The starting design was an 82-residue minibinder with three helices, set against a hemerythrin-like domain-containing protein from Pseudomonadota.

Target: MKPEAIQIIRDEHLAISAVLYSLRYLVKDMRKGAAPNFPLLRAILDYIVSYPDRWHHPKEDKYLFAAVKKRTHDADGLIGRLEREHEMGYPMVEDLKRQLIAFQDGDPAAGEAFFDAAERYAELEWQHLRTEEEVFMPIAERVLSPEEWAGIAAAFRENDNPLFGIKPKDEAETLYRRILALAPAPIGFGKAD

Starting binder: SAEIVYLKKQYGYLFFFLEDADNKEWARLKKEIEKLFEQLAKAIEEGDKKAIKKLVKKLKELLKKAMKLYKVIAAERRRAAQ

Computed backbone of the complex, before any changes:
Amino acid sequence: MKPEAIQIIRDEHLAISAVLYSLRYLVKDMRKGAAPNFPLLRAILDYIVSYPDRWHHPKEDKYLFAAVKKRTHDADGLIGRLEREHEMGYPMVEDLKRQLIAFQDGDPAAGEAFFDAAERYAELEWQHLRTEEEVFMPIAERVLSPEEWAGIAAAFRENDNPLFGIKPKDEAETLYRRILALAPAPIGFGKAD
Amino acid sequence: SAEIVYLKKQYGYLFFFLEDADNKEWARLKKEIEKLFEQLAKAIEEGDKKAIKKLVKKLKELLKKAMKLYKVIAAERRRAAQ
């Protein structure tokens, strides 16, 4: 019943959300005094650098948002906001990387700065995903034809199938499995410390 | 397994959409789901296949309840935004 392209986007949102959950959980633990798990924090940032900005957001912009803009102008403001939020992600992730390095290097003030930046990034990305799921997708479902949805799904599959090397979704899955291996419950299945 | 990874992804998704709803049913489901994930991690470490199967079934049931709760809350949010 639901178009394949919607299922592709929702599966990607599931993966991104799981990583954002892990980040927020670790920050809350560390604010309560838990020792930092730097290999795990770095694995989380490797995922964030590698997948949402490089693969997920660009195909939404290029194929999904563009198709809706051709069908209606009623969503132009919403789409513009979502596209700007994709652009905002790049500097926020770079800031997170810098602050994790400073935190790992032992600067006493850097831990709190990292926690604040991580929570801000997770909250903004979470609100972004919520807007896509609860506001944008119903509009797209109303205005796009089955043929347009099929074209978007084909474009998504082609974008995820590089001529050489590992598919982006397989790379992202490998990174997420590394997070699960490093993290104890409830985040992952690693051994408790 | 791919099934267990998917359950983790579902929980992360639902956590973000439900956490700031300040909903008592979600608070109960969250505690129980996280407890079951802790038990599942132990069962995996011990190689207890029967416990793994049982825990996966319970997690599926609780995540289905959480998904239904999400749909109710999301509909309420859309109505309130009108």

Binder helix 1 made most of the interface, lying across the target's L14, Y21, W126 and Y176. Helix 2 met the target loop from A185 to F189, and helix 3 reached target R130 and E134. All structures and binding changes here were computed, not measured.

## Mutant 1: G12Q and L40I

With G12Q and L40I, the binder was expected to bind far less tightly, so the start remained the current lead. Binder G12 had only grazed target S17, A18 and Y21. Glutamine added hydrogen bonds to target Y176 and the I187 backbone, but binder Y11 lost target Y21, suggesting crowding. Meanwhile, isoleucine at 40 kept little of leucine's contact with target F189.

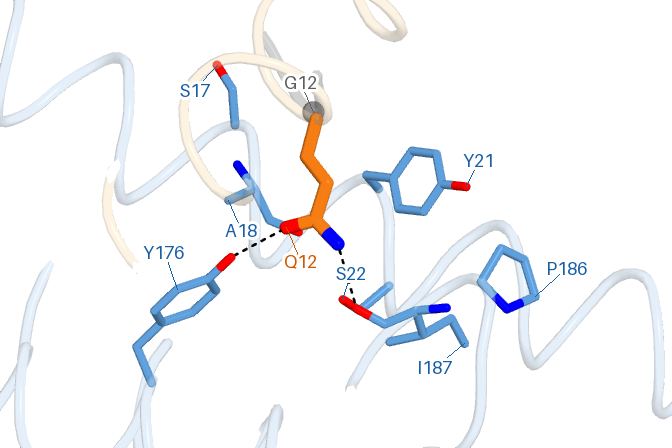
G12Q near target A18, Y21 and Y176, with the old side chain gray, the new one orange and target residues blue. Only one of the repeated predictions is pictured each time, with dashes for its possible hydrogen bonds; the text counts only contacts that most of the models share.

## Mutant 2: Q10V and F17M

The predicted affinity of the Q10V and F17M mutant was higher, and it became the current lead. Valine settled against target L14, which glutamine had only brushed, while methionine kept phenylalanine's contacts with target L129 and R130. A nonpolar partner for leucine or a more flexible chain at 17 could each have helped.

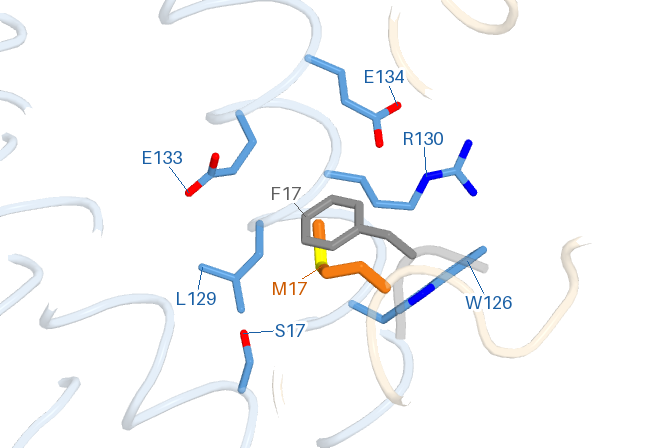
F17M beside target W126, L129 and R130.

## Mutant 3: F15I and F16W

According to the model, F15I and F16W decreased binding. Isoleucine still touched target Y21, though without an aromatic ring. Tryptophan kept phenylalanine's partners and also reached target R24 and A122. Elsewhere, binder E19 lost its salt bridge to target K28, so the larger ring may have unsettled its surroundings.

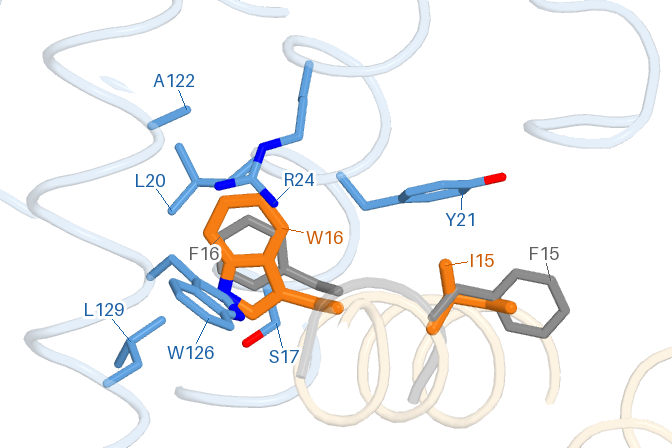
F16W and F15I among target L20, Y21, R24 and W126.

## Mutant 4: S1Q and E45W

With S1Q and E45W, the binder was expected to bind about as tightly, and neither swap was kept. Glutamine lost serine's faint touch on target R177. Tryptophan, unlike glutamate, lay along target G190 and K191 and hydrogen-bonded to the F189 backbone, but these added contacts brought no evident net benefit.

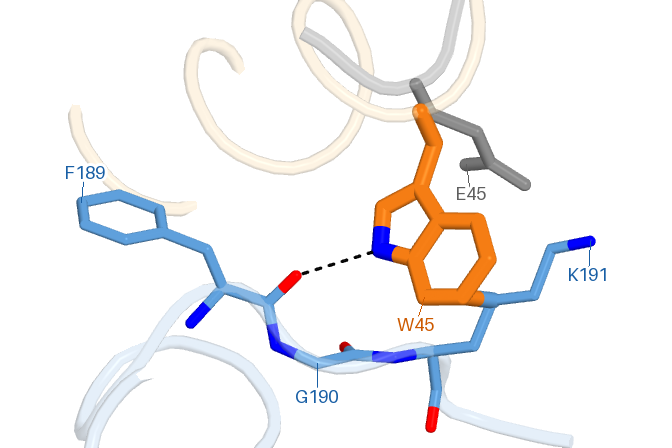
E45W beside target F189, G190 and K191.

## Mutant 5: M17I and R78E

Computed affinity with M17I and R78E was far below the current lead's. Methionine had rested on target L129 and R130, whereas the branched isoleucine met W126, to which binder F16 lost its backbone hydrogen bond. Glutamate at 78 gave up arginine's contacts with target E134 and P138, plausibly because two acids repel.

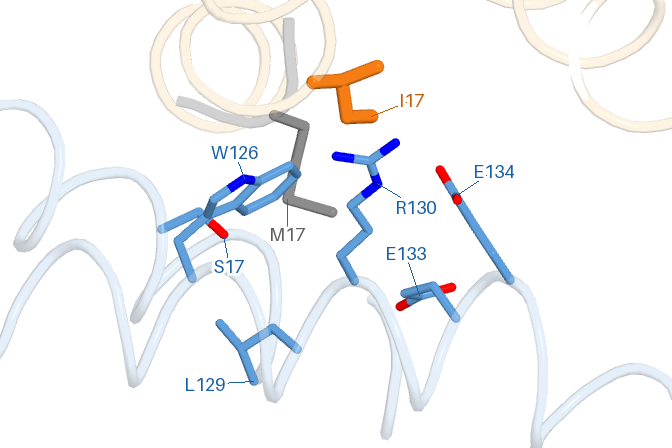
M17I near target W126, L129 and R130.

## Mutant 6: F37M and E38K

In the model, F37M and E38K increased binding, and both joined the current lead. Methionine reached target P186, whereas phenylalanine had lacked a consistent partner. Lysine lay against target A185 and P186, which glutamate had only skimmed. Long, flexible chains may suit this nonpolar stretch, though neither swap was tested alone.

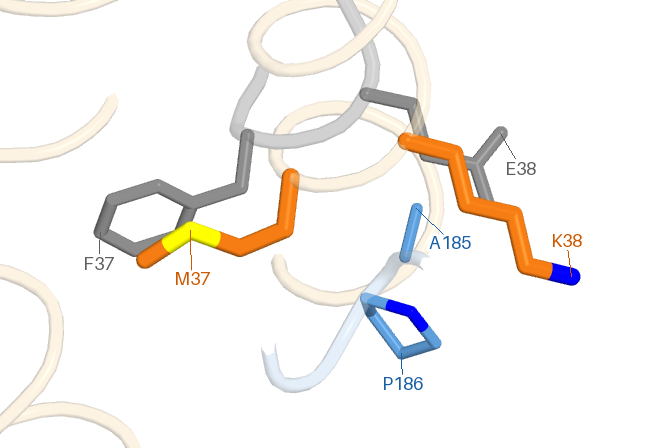
E38K and F37M beside target A185 and P186.

## Mutant 7: I4Y and I44V

With I4Y and I44V, much weaker binding was expected. Both positions still touched target F189, one with a bulkier side chain and one with a shorter. Binder K8 traded target L180 and G188 for I187. The fit around the loop may have suffered, but the contacts did not explain so large a drop.

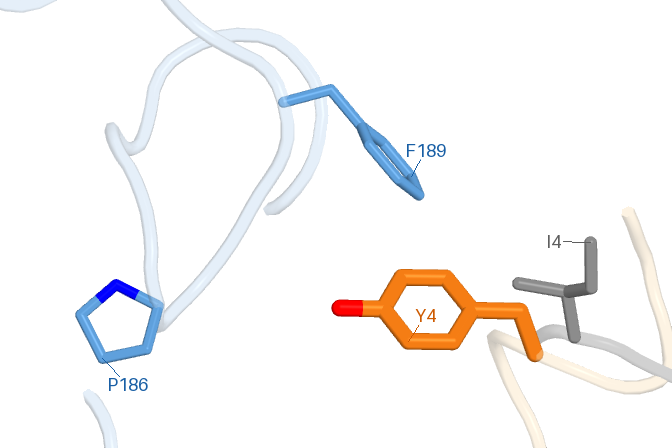
I4Y near target P186 and F189.

## Mutant 8: F16L and R77Y

Predicted affinity was lower with F16L and R77Y. The smaller leucine kept most of phenylalanine's partners but fell short of target R24 and E125. Tyrosine at 77 removed a positive charge close to target R130, yet also gave up a salt bridge with target E134. Either loss could have mattered.

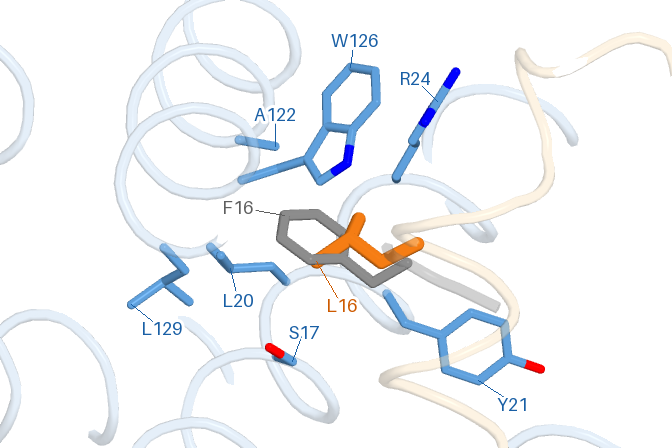
F16L among target L20, Y21, R24 and W126.

## Mutant 9: Y11I

According to the model, Y11I decreased binding. Tyrosine had spanned target Y21, P186 and I187, while isoleucine made no lasting contact with the target. This lone swap suggested that the ring's reach was needed to bridge the target's helix and loop, and that being hydrophobic was not enough.

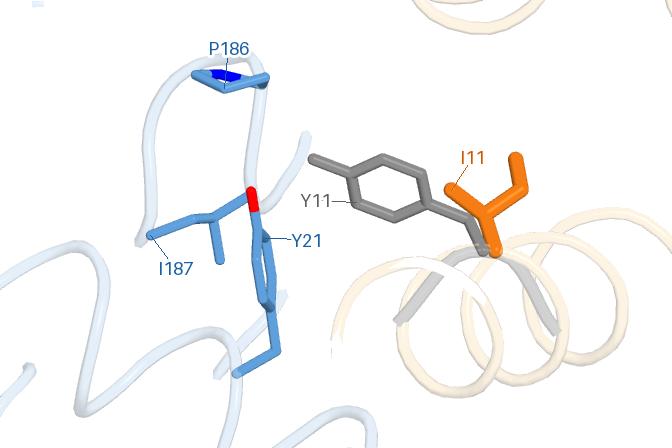
Y11I near target Y21, P186 and I187.

## Mutant 10: Y11E and F16R

With Y11E and F16R, the binder was expected to bind far less tightly. Glutamate lost all of tyrosine's contacts. Arginine gained a hydrogen bond to the target's A122 backbone, but left S17 and L20 and brought positive charge close to target R24. Charged groups seemed poor substitutes for these rings.

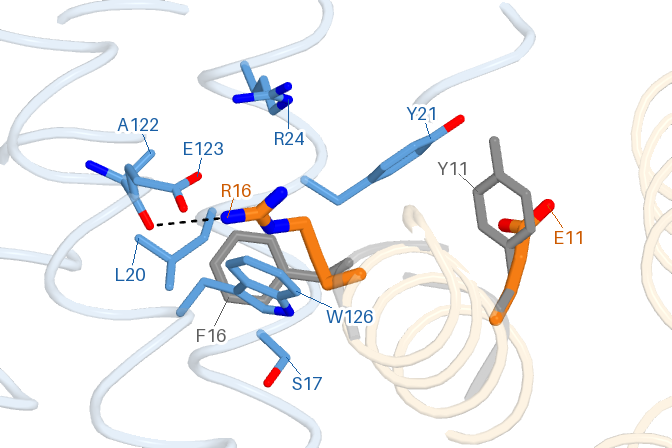
F16R and Y11E with target Y21, R24, A122 and W126.

## Mutant 11: F15V and F16Y

The F15V and F16Y mutant had lower computed affinity than the current lead. Valine still met target Y21, with less surface to offer. Tyrosine added hydrogen bonds to the target backbone at A122 and W126 but lost R24 and E125. Burying a hydroxyl strips away its water, a cost those bonds may not have repaid.

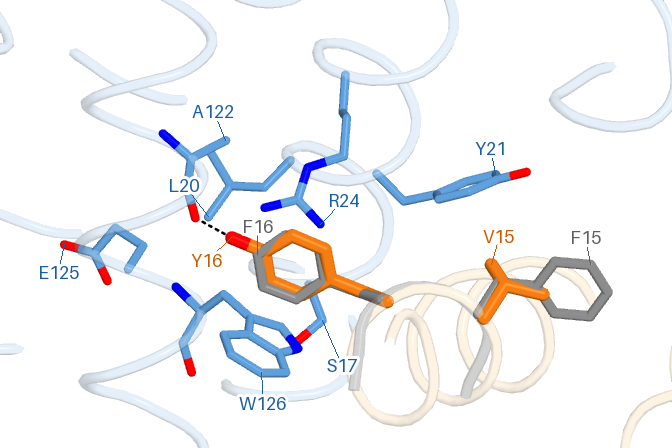
F16Y and F15V among target Y21, A122 and W126.

## Mutant 12: K38I

In the model, K38I left binding essentially unaffected, and lysine stayed. Isoleucine touched the same target residues, A185 and P186, which suggested that lysine's hydrocarbon stem mattered more here than its charge.

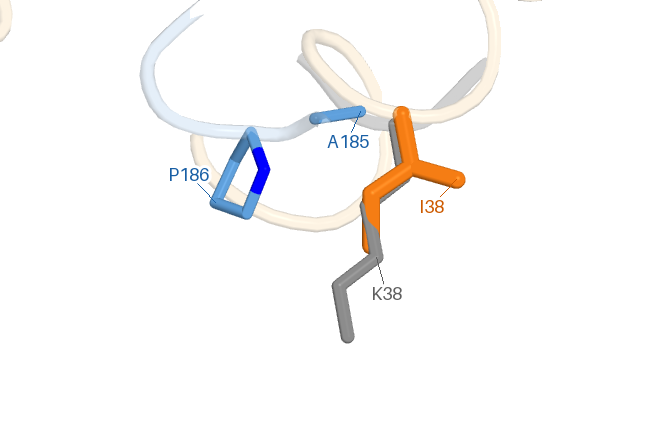
K38I beside target A185 and P186.

## Mutant 13: K9Q and R78E

With K9Q and R78E, weaker binding was expected. Glutamine kept lysine's contacts with target L14, A15 and Y176 and added A18, but lost the salt bridge to target E173. Glutamate at 78 scarcely reached target E134, where arginine had rested. Both swaps removed a positive charge facing an acid, a likely cause.

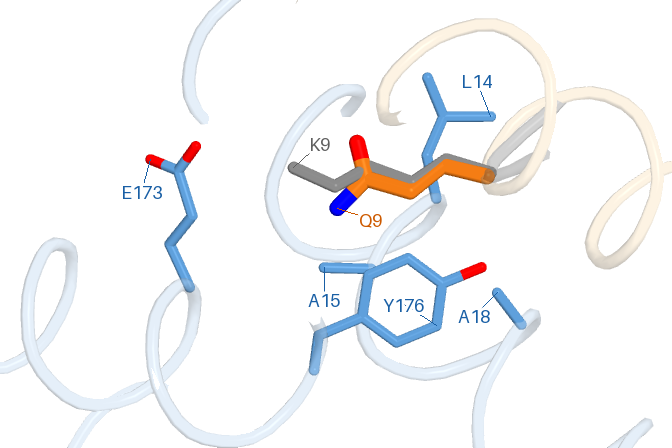
K9Q near target L14, E173 and Y176.

## Mutant 14: K8Y

Predicted affinity was higher with K8Y, which entered the current lead. Tyrosine gave up lysine's hydrogen bond to the target's P186 backbone, kept L180, G188 and F189, and added I187. A broad, uncharged ring probably suited this hydrophobic patch better.

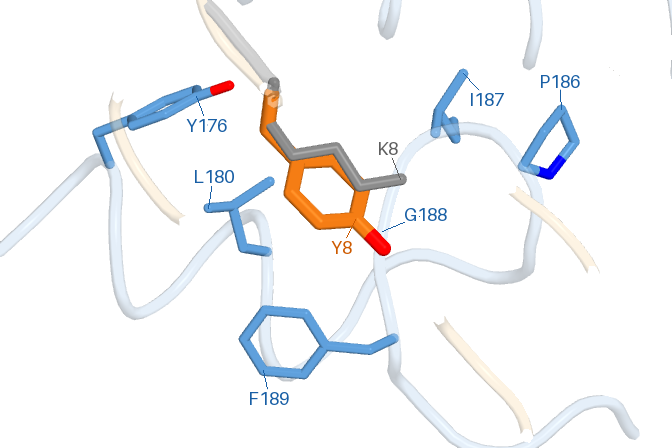
K8Y among target L180, I187, G188 and F189.

## Mutant 15: Y11S and G12Y

According to the model, Y11S and G12Y greatly decreased binding. Serine lost tyrosine's hold on target Y21, P186 and I187. The new ring at 12, where glycine had made little contact, met target A18, Y21 and I187 and hydrogen-bonded to the loop backbone. However, binder M17, E19 and M37 all lost interactions, as though the ring acted as a wedge.

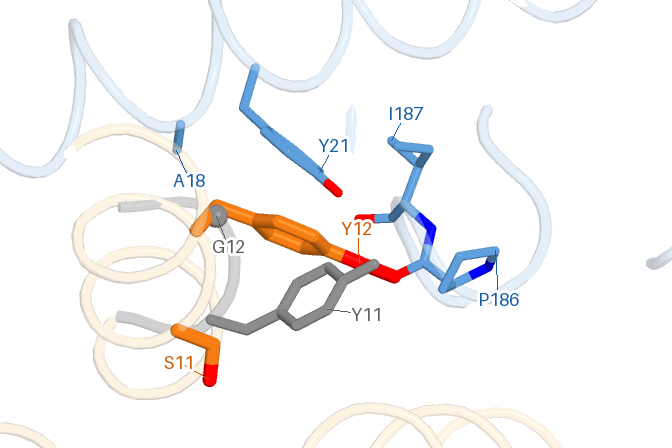
G12Y and Y11S near target A18, Y21, P186 and I187.

## Mutant 16: Y8R

With Y8R, the binder was expected to bind less tightly, so tyrosine stayed. Arginine hydrogen-bonded to target S22 and the I187 backbone but lost the ring's contacts with G188 and F189. As with lysine, polar bonds apparently counted for less here than an aromatic surface.

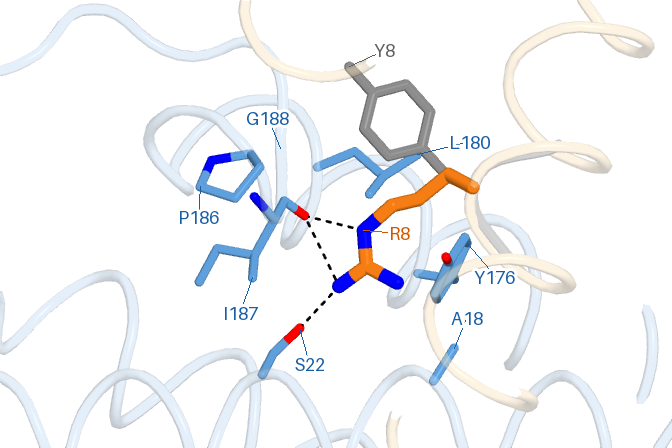
Y8R near target S22, L180 and I187.

## The best design and what the target wants

Mutant 14 was the best overall. It carried Q10V, F17M, F37M, E38K and K8Y, and was predicted to bind far better than the start.

Final binder: SAEIVYLYKVYGYLFFMLEDADNKEWARLKKEIEKLMKQLAKAIEEGDKKAIKKLVKKLKELLKKAMKLYKVIAAERRRAAQ

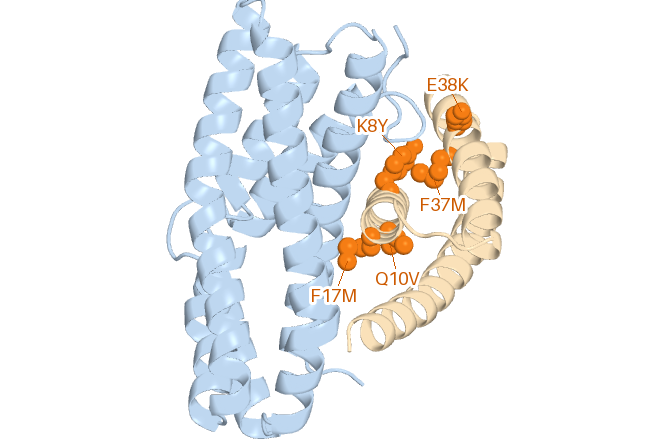
The final complex, with the target pale blue, the binder pale orange and side chains that differ from the start as orange spheres.

The predictions favored an aromatic face on binder helix 1: tyrosine at 8 against target L180 and the loop, tyrosine at 11 between that loop and target Y21, and phenylalanines at 15 and 16 around Y21. Single swaps supported the two tyrosines and showed that lysine and isoleucine served about equally at 38.

The other preferences, including those at 15 and 16, came from paired swaps and were less certain. They favored valine at 10, methionines at 17 and 37, isoleucines at 4 and 44 beside target F189, and positive charges at 9 and 78 facing target E173 and E134. They argued against enlarging binder G12, replacing the interface rings with small or charged side chains, and accepting new hydrogen bonds at the expense of nonpolar fit.